Q: What is the target, and where does the antibody sit on it?

A: It is a bacterial protein chain, despite being annotated as "RNA signal recognition particle 4.5S RNA". The site spans two helical regions, a long loop and nearby strands. All structures and binding outcomes here are computed rather than measured.

Q: The target sequence is: MNYVDGFVVGVKEENRETYRRHAQIAAGVFKEYGALNVVECWGDDVPEGKLTSFPMAVKLEPGEVVVFSWVVWPSRAARDEGMKKVMADPRTQPDALPMPFDGKRLIYGGFEVIVDV

The starting antibody Fv is: VH: QVQLVQSGAEVKKPGASVKVSCKASGYISDEYVANWMRQAPGQGLEWMGWINPLIDDIKYADKFQGRVTFTLDTSISTAYMELSRLRSDDTAVYYCARGEPRSSDGYYWGQGTLVTVSS VL: DVVMTQSPLSLPVTLGQPASISCRSSQSVLFMEYVNSLHWYLQKPGQSPQLLIYKASDRASGVPDRFSGSGSGTDFTLKISRVEAEDVGVYYCMQVMEAPRTFGQGTKLEIK

A model of the two together, with the target as the first chain:
Amino acid sequence: MNYVDGFVVGVKEENRETYRRHAQIAAGVFKEYGALNVVECWGDDVPEGKLTSFPMAVKLEPGEVVVFSWVVWPSRAARDEGMKKVMADPRTQPDALPMPFDGKRLIYGGFEVIVDV
Amino acid sequence: QVQLVQSGAEVKKPGASVKVSCKASGYISDEYVANWMRQAPGQGLEWMGWINPLIDDIKYADKFQGRVTFTLDTSISTAYMELSRLRSDDTAVYYCARGEPRSSDGYYWGQGTLVTVSS
Amino acid sequence: DVVMTQSPLSLPVTLGQPASISCRSSQSVLFMEYVNSLHWYLQKPGQSPQLLIYKASDRASGVPDRFSGSGSGTDFTLKISRVEAEDVGVYYCMQVMEAPRTFGQGTKLEIK
Repeated sequence: MNYVDGFVVGVKEENRETYRRHAQIAAGVFKEYGALNVVECWGDDVPEGKLTSFPMAVKLEPGEVVVFSWVVWPSRAARDEGMKKVMADPRTQPDALPMPFDGKRLIYGGFEVIVDV
Repeated sequence: QVQLVQSGAEVKKPGASVKVSCKASGYISDEYVANWMRQAPGQGLEWMGWINPLIDDIKYADKFQGRVTFTLDTSISTAYMELSRLRSDDTAVYYCARGEPRSSDGYYWGQGTLVTVSS
Repeated sequence: DVVMTQSPLSLPVTLGQPASISCRSSQSVLFMEYVNSLHWYLQKPGQSPQLLIYKASDRASGVPDRFSGSGSGTDFTLKISRVEAEDVGVYYCMQVMEAPRTFGQGTKLEIK
């Protein structure tokens, strides 16, 4: 059964192209280390919510758009191994590839697939 | 072996501009980030900003916003820093520092360029 | 901005004795729970800074193994197990987690 890592963060609208370039480089590194699929989504129709929402969850600031991303792995084991390699690779380090968003407001985690229809 | 060679020392009057060059030789990628730092006499290091062609991004430290411009000429592997409206407290050694995309060895630093601003 | 605080700022050491320099950041510089985005530099008199330790604990090429780095998150230490005359200079920690890149104030190491 596949395994998924999810990511959500606010990104300044003026940084859309910078974000896309950053994401494209990072996605290549994920794929190199065994990810099956990397998807990066720029927020379009994202409700503001009342009690909670994507914007609230990432403490979205004025002028920012919610970005929703995921990485699909063939297994939990492949993800654990691949993720370690990705995060240690020089190409993903903030020294070499600065985050075009506030990393402190990035939320992320690993998810087991429980329904695949 | 990577070497970063900076332009020579400069003496400027207040209100003038200075443009410091930083040419890479060896096997450093021109696509990688170029950082600029400075160090006033007897003082610590201060980051001025970067130019990052990998993600098409230029960032200036707030202190220099509006007075500094970074450019990159990839055809000659040279980064430039131009600082305008110079003041006496801009007297410093200016450093460029560049890294390699596939190395975690940190930055290679230029030899430094002394800029003296005096009336 | 991430504030980097070094101590001590002045470090007189007897030749052959150990030395220890502390660097503390106002925010964590641990990238994605995996890598500390913290470097140590030595600036010898009249020279540009040279890399000693990257990612908190990895020695740069050609750096003697009497230099070691440790720590994670917000607290970092550079140790010299046996100080030699060539170690004289100013030591800086630098965070590369986010912009602006920031340095500690520097620690001037001298042989007494």

How are residues identified?

A: Numbering is sequential along each chain. Binder residues are marked heavy-chain or light-chain; all others are the target's. Each step is compared with the parent sequence, the best design so far.

Q: What does light-chain Tyr34 to Trp do?

A: This CDR-L1 tyrosine rests against Met83, Lys84 and Met87. Predicted affinity is lower with tryptophan. The larger ring loses Met83, suggesting a poorer fit against this helix.

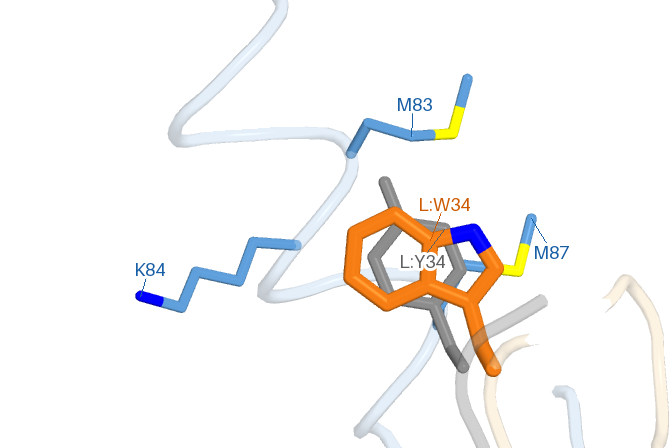
Light-chain Tyr34 to Trp beside Met83, Lys84 and Met87, with the old side chain gray, the new one orange and target residues blue. Dashes in these pictures mark polar contacts in a single prediction; a bond that most other predictions lack is treated as absent in the text.

Q: And heavy-chain Asp56 to Gly?

A: The aspartate, in CDR-H2, lies against Arg21. Predicted binding is about the same, so the parent sequence stays. Glycine only grazes Thr18 and Arg21, implying that the original contact adds little.

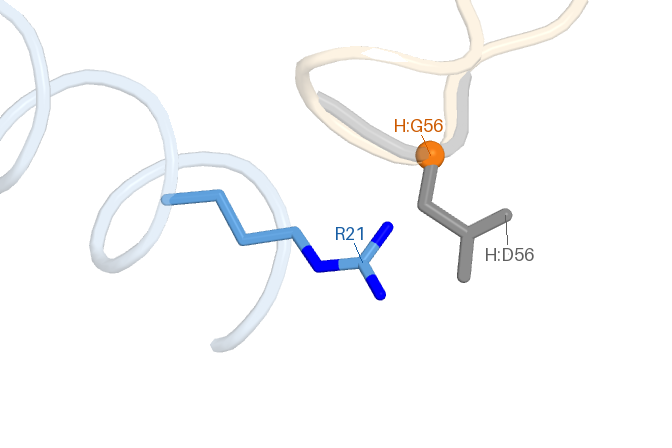
Heavy-chain Asp56 to Gly beside Arg21.

Q: What about heavy-chain Pro101 to Glu?

A: This CDR-H3 proline just brushes Pro90. The mutation is a predicted loss. Glutamate makes similarly faint contact, and heavy-chain Asp105 gains contact with Asp95, so the contacts do not explain the decline.

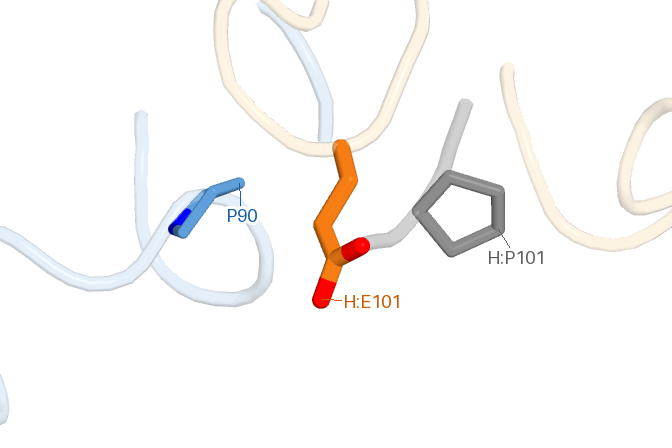
Heavy-chain Pro101 to Glu near Pro90, with the old binder overlaid on the new pose.

Q: How does heavy-chain Ile55 to Leu fare?

A: The CDR-H2 isoleucine sits against Thr18, Arg21 and His22. Leucine gives a predicted gain and enters the parent sequence. It keeps those contacts and reaches Leu97, probably because its different branching suits the space between helix and loop. Heavy-chain Arg102 also settles against Arg91.

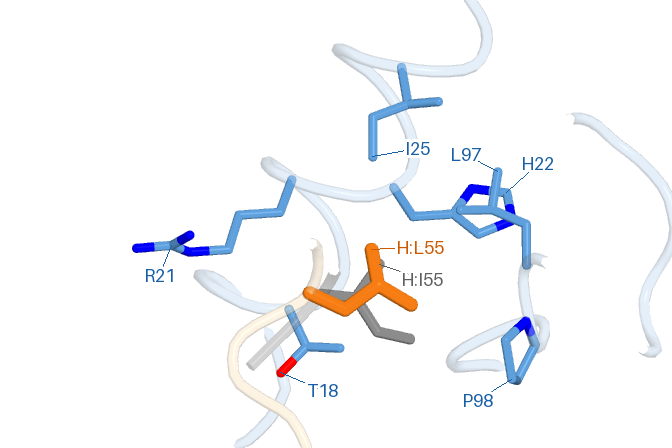
Heavy-chain Ile55 to Leu among Thr18, Arg21, His22 and Leu97.

Q: What happens with heavy-chain Arg102 to Asp?

A: This CDR-H3 arginine forms a salt bridge with Glu32 but also touches the positive Arg91. Predicted affinity holds level, and the mutation is not kept. Aspartate has no stable contact, so relief from repulsion may offset the lost bridge.

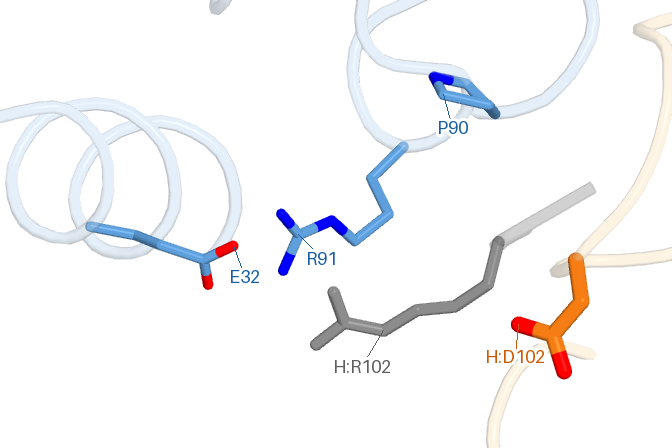
Heavy-chain Arg102 to Asp near Glu32, Pro90 and Arg91.

Q: And light-chain Lys55 to Glu?

A: The CDR-L2 lysine hydrogen-bonds to the Ala88 backbone. The variant is a far poorer predicted binder. A bond to Ala88 remains, but the pose shifts: heavy-chain Trp50 leaves Pro98, and heavy-chain Leu55 and Asp56 leave Arg21. Reversing the charge may unsettle the wider docking arrangement.

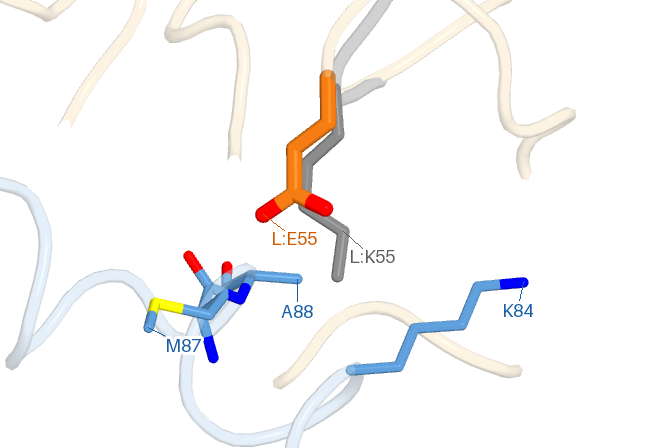
Light-chain Lys55 to Glu near Lys84, Met87 and Ala88, with the old binder overlaid on the new pose.

Q: What does light-chain Glu33 to Asp do?

A: This CDR-L1 glutamate touches Tyr108 and hydrogen-bonds to it. The prediction is essentially unchanged, and glutamate stays. The shorter aspartate keeps the bond without the packing, which therefore seems dispensable.

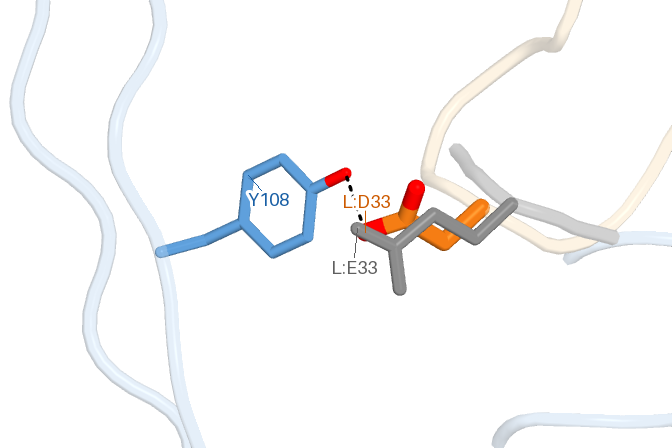
Light-chain Glu33 to Asp beside Tyr108.

Q: How about light-chain Val96 to Glu?

A: The CDR-L3 valine lies against Asp95. By the model, the variant is less likely to bind. Glutamate puts a negative charge beside Asp95, which loses its hydrogen bond to light-chain His39. Repulsion is the likely cause.

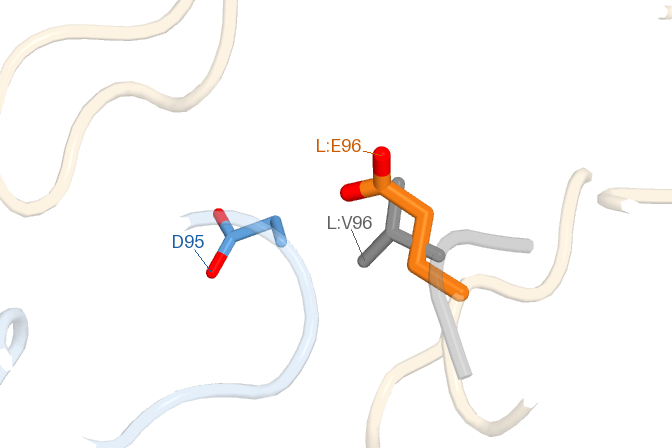
Light-chain Val96 to Glu beside Asp95.

Q: What if one step combines heavy-chain Tyr32 to Ile and Leu55 to Ala with light-chain Ser37 to Arg and Glu98 to Ser?

A: In the parent sequence, the tyrosine has no stable contact, while the leucine touches Thr18, Arg21, His22 and Leu97. The serine grazes Pro94, and the glutamate forms a salt bridge with Lys104. The result is a large predicted loss. No reliable bound arrangement emerges. Removing the leucine's bulk and the salt bridge could contribute, but no single mutation can be blamed.

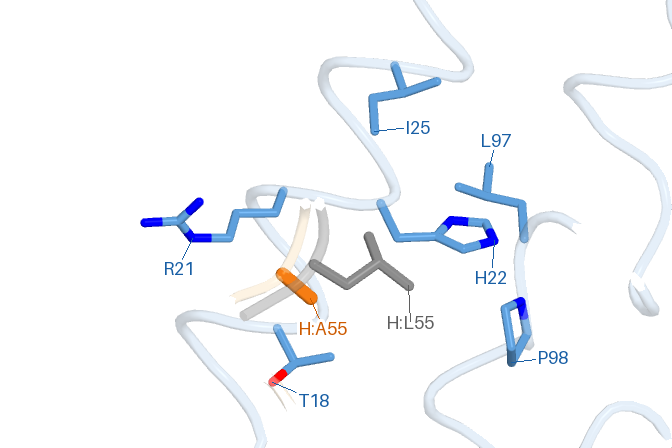
Heavy-chain Leu55 to Ala near Thr18, Arg21, His22 and Leu97, with the variant overlaid on the parent's pose.

Q: And heavy-chain Arg102 to Trp with light-chain Glu33 to Phe, Val35 to Ser and Glu98 to Arg?

A: The arginine meets Glu32 and Arg91, and the valine skims Met87, Ala88 and Gln93. The glutamates engage Tyr108 and Lys104, respectively. Predicted affinity is far lower. The antibody's placement is too uncertain to read contacts from. A positive charge facing Lys104 is one plausible problem, though this step does not isolate it.

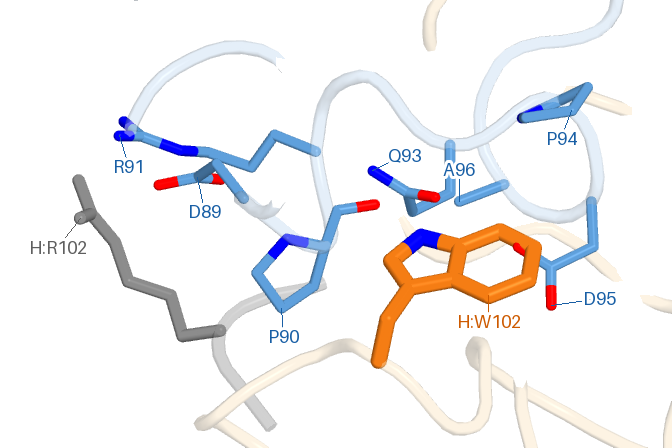
Heavy-chain Arg102 to Trp near Pro90 and Arg91, with the variant overlaid on the parent's pose.

Q: What about heavy-chain Asp56 to Trp, Pro101 to Met and Tyr107 to Asn, plus light-chain Tyr34 to Trp?

A: The aspartate touches Arg21, and the proline now shares a backbone hydrogen bond with Arg91. The heavy-chain tyrosine lies on Asp95 and bonds to its backbone, while the light-chain tyrosine covers Met83, Lys84 and Met87. This combination is a poorer predicted binder. Heavy-chain Trp56 adds Glu17, but the asparagine lets go of Asp95, and light-chain Glu33 loses its bond to Tyr108. Those losses may matter, as may light-chain Trp34, already unfavorable alone.

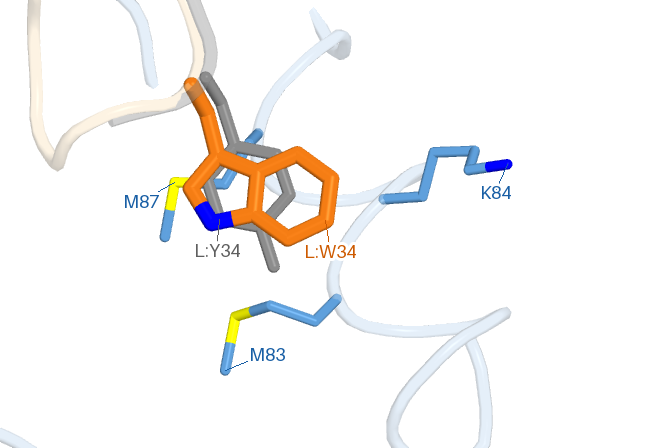
Light-chain Tyr34 to Trp beside Met83, Lys84 and Met87.

Q: How does heavy-chain Ser103 to Glu fare?

A: This CDR-H3 serine scarcely reaches Pro90. There is no clear predicted change, so serine stays. Glutamate finds no lasting partner, which suggests a peripheral position.

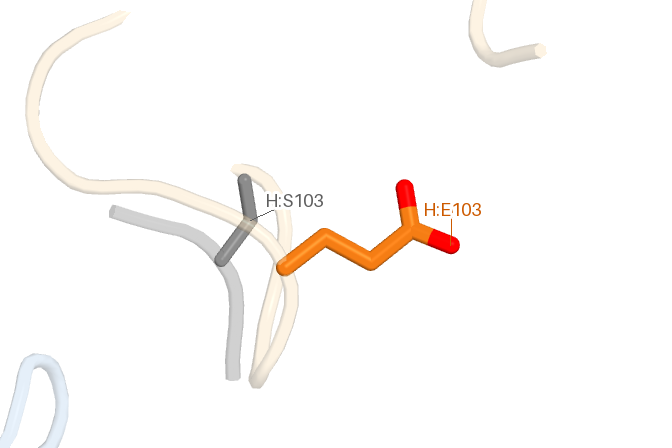
Heavy-chain Ser103 to Glu, with no target residue close enough to draw.

Q: And heavy-chain Gly99 to Lys?

A: The CDR-H3 glycine has no stable target contact. Predicted affinity is higher with lysine, which joins the parent sequence. It reaches Ala96, while heavy-chain Asn52 gains a hydrogen bond to that residue's backbone. The long side chain probably fills unused space, and its charge may suit nearby Asp95.

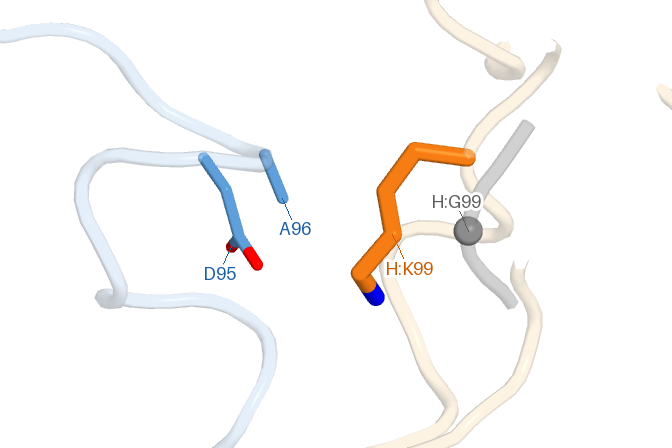
Heavy-chain Gly99 to Lys beside Asp95 and Ala96.

Q: What does light-chain Arg101 to Trp do?

A: This CDR-L3 arginine hydrogen-bonds to the Pro94 backbone. Modelled binding stays about even, leaving the parent sequence as it is. Tryptophan lies against Pro94 and Asp95, apparently trading the bond for packing of similar worth.

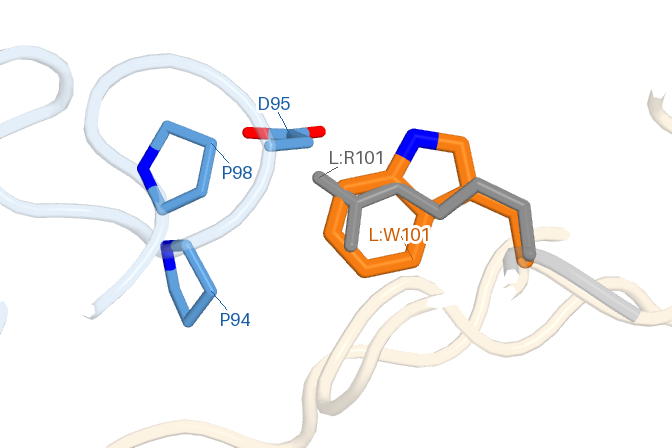
Light-chain Arg101 to Trp near Pro94, Asp95 and Pro98.

Q: What if light-chain Arg101 to Trp accompanies heavy-chain Ala34 to Met, Asn52 to His and Pro101 to Ile?

A: The arginine, asparagine and proline bond to the backbones of Pro94, Ala96 and Arg91, respectively; the alanine has no stable contact. Together the mutations give a predicted gain, and all are kept. Histidine retains the Ala96 bond and adds Pro98. Isoleucine retains the backbone bond and presses against Arg91 and Ala96. Tryptophan again covers Pro94 and Asp95, while methionine finds no target partner. Fuller packing around the loop may explain the gain, but no mutation earns the credit alone.

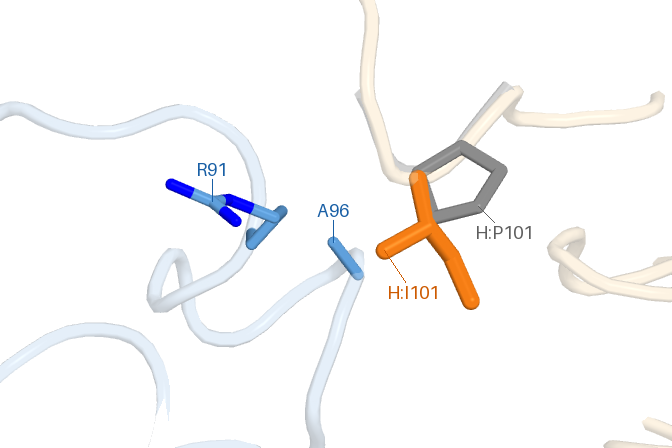
Heavy-chain Pro101 to Ile beside Arg91 and Ala96.

Q: Which design comes out best overall?

A: The one carrying heavy-chain Met34, His52, Leu55, Lys99 and Ile101 with light-chain Trp101. It is a far better predicted binder than the start, and its modelled interface is confident. Its sequence is: VH: QVQLVQSGAEVKKPGASVKVSCKASGYISDEYVMNWMRQAPGQGLEWMGWIHPLLDDIKYADKFQGRVTFTLDTSISTAYMELSRLRSDDTAVYYCARKEIRSSDGYYWGQGTLVTVSS VL: DVVMTQSPLSLPVTLGQPASISCRSSQSVLFMEYVNSLHWYLQKPGQSPQLLIYKASDRASGVPDRFSGSGSGTDFTLKISRVEAEDVGVYYCMQVMEAPWTFGQGTKLEIK

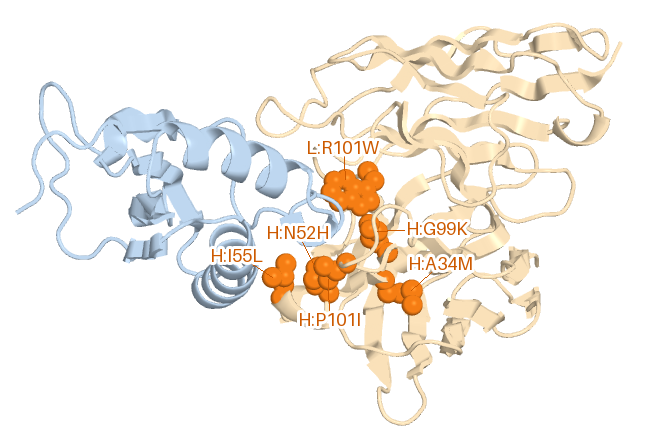
The final complex, with the target pale blue, the binder pale orange and side chains that differ from the start as orange spheres.

Q: What does this target want from a binder?

A: The predictions favor close packing and backbone hydrogen bonds along Arg91 to Pro98. Heavy-chain Leu55 and Lys99 each have individual support, whereas heavy-chain His52 and Ile101 and light-chain Trp101 are favored only as part of a combination. Asp95 suits hydrogen-bond partners, heavy-chain Tyr107 and light-chain His39, beside the small, nonpolar light-chain Val96.

Elsewhere, the favored designs keep light-chain Tyr34 against Met83 and Met87, light-chain Lys55 near Ala88, and acidic side chains at light-chain 33 and 98 for Tyr108 and Lys104. The predictions argue against tryptophan at light-chain 34, and against glutamate at heavy-chain 101, light-chain 96 and especially light-chain 55.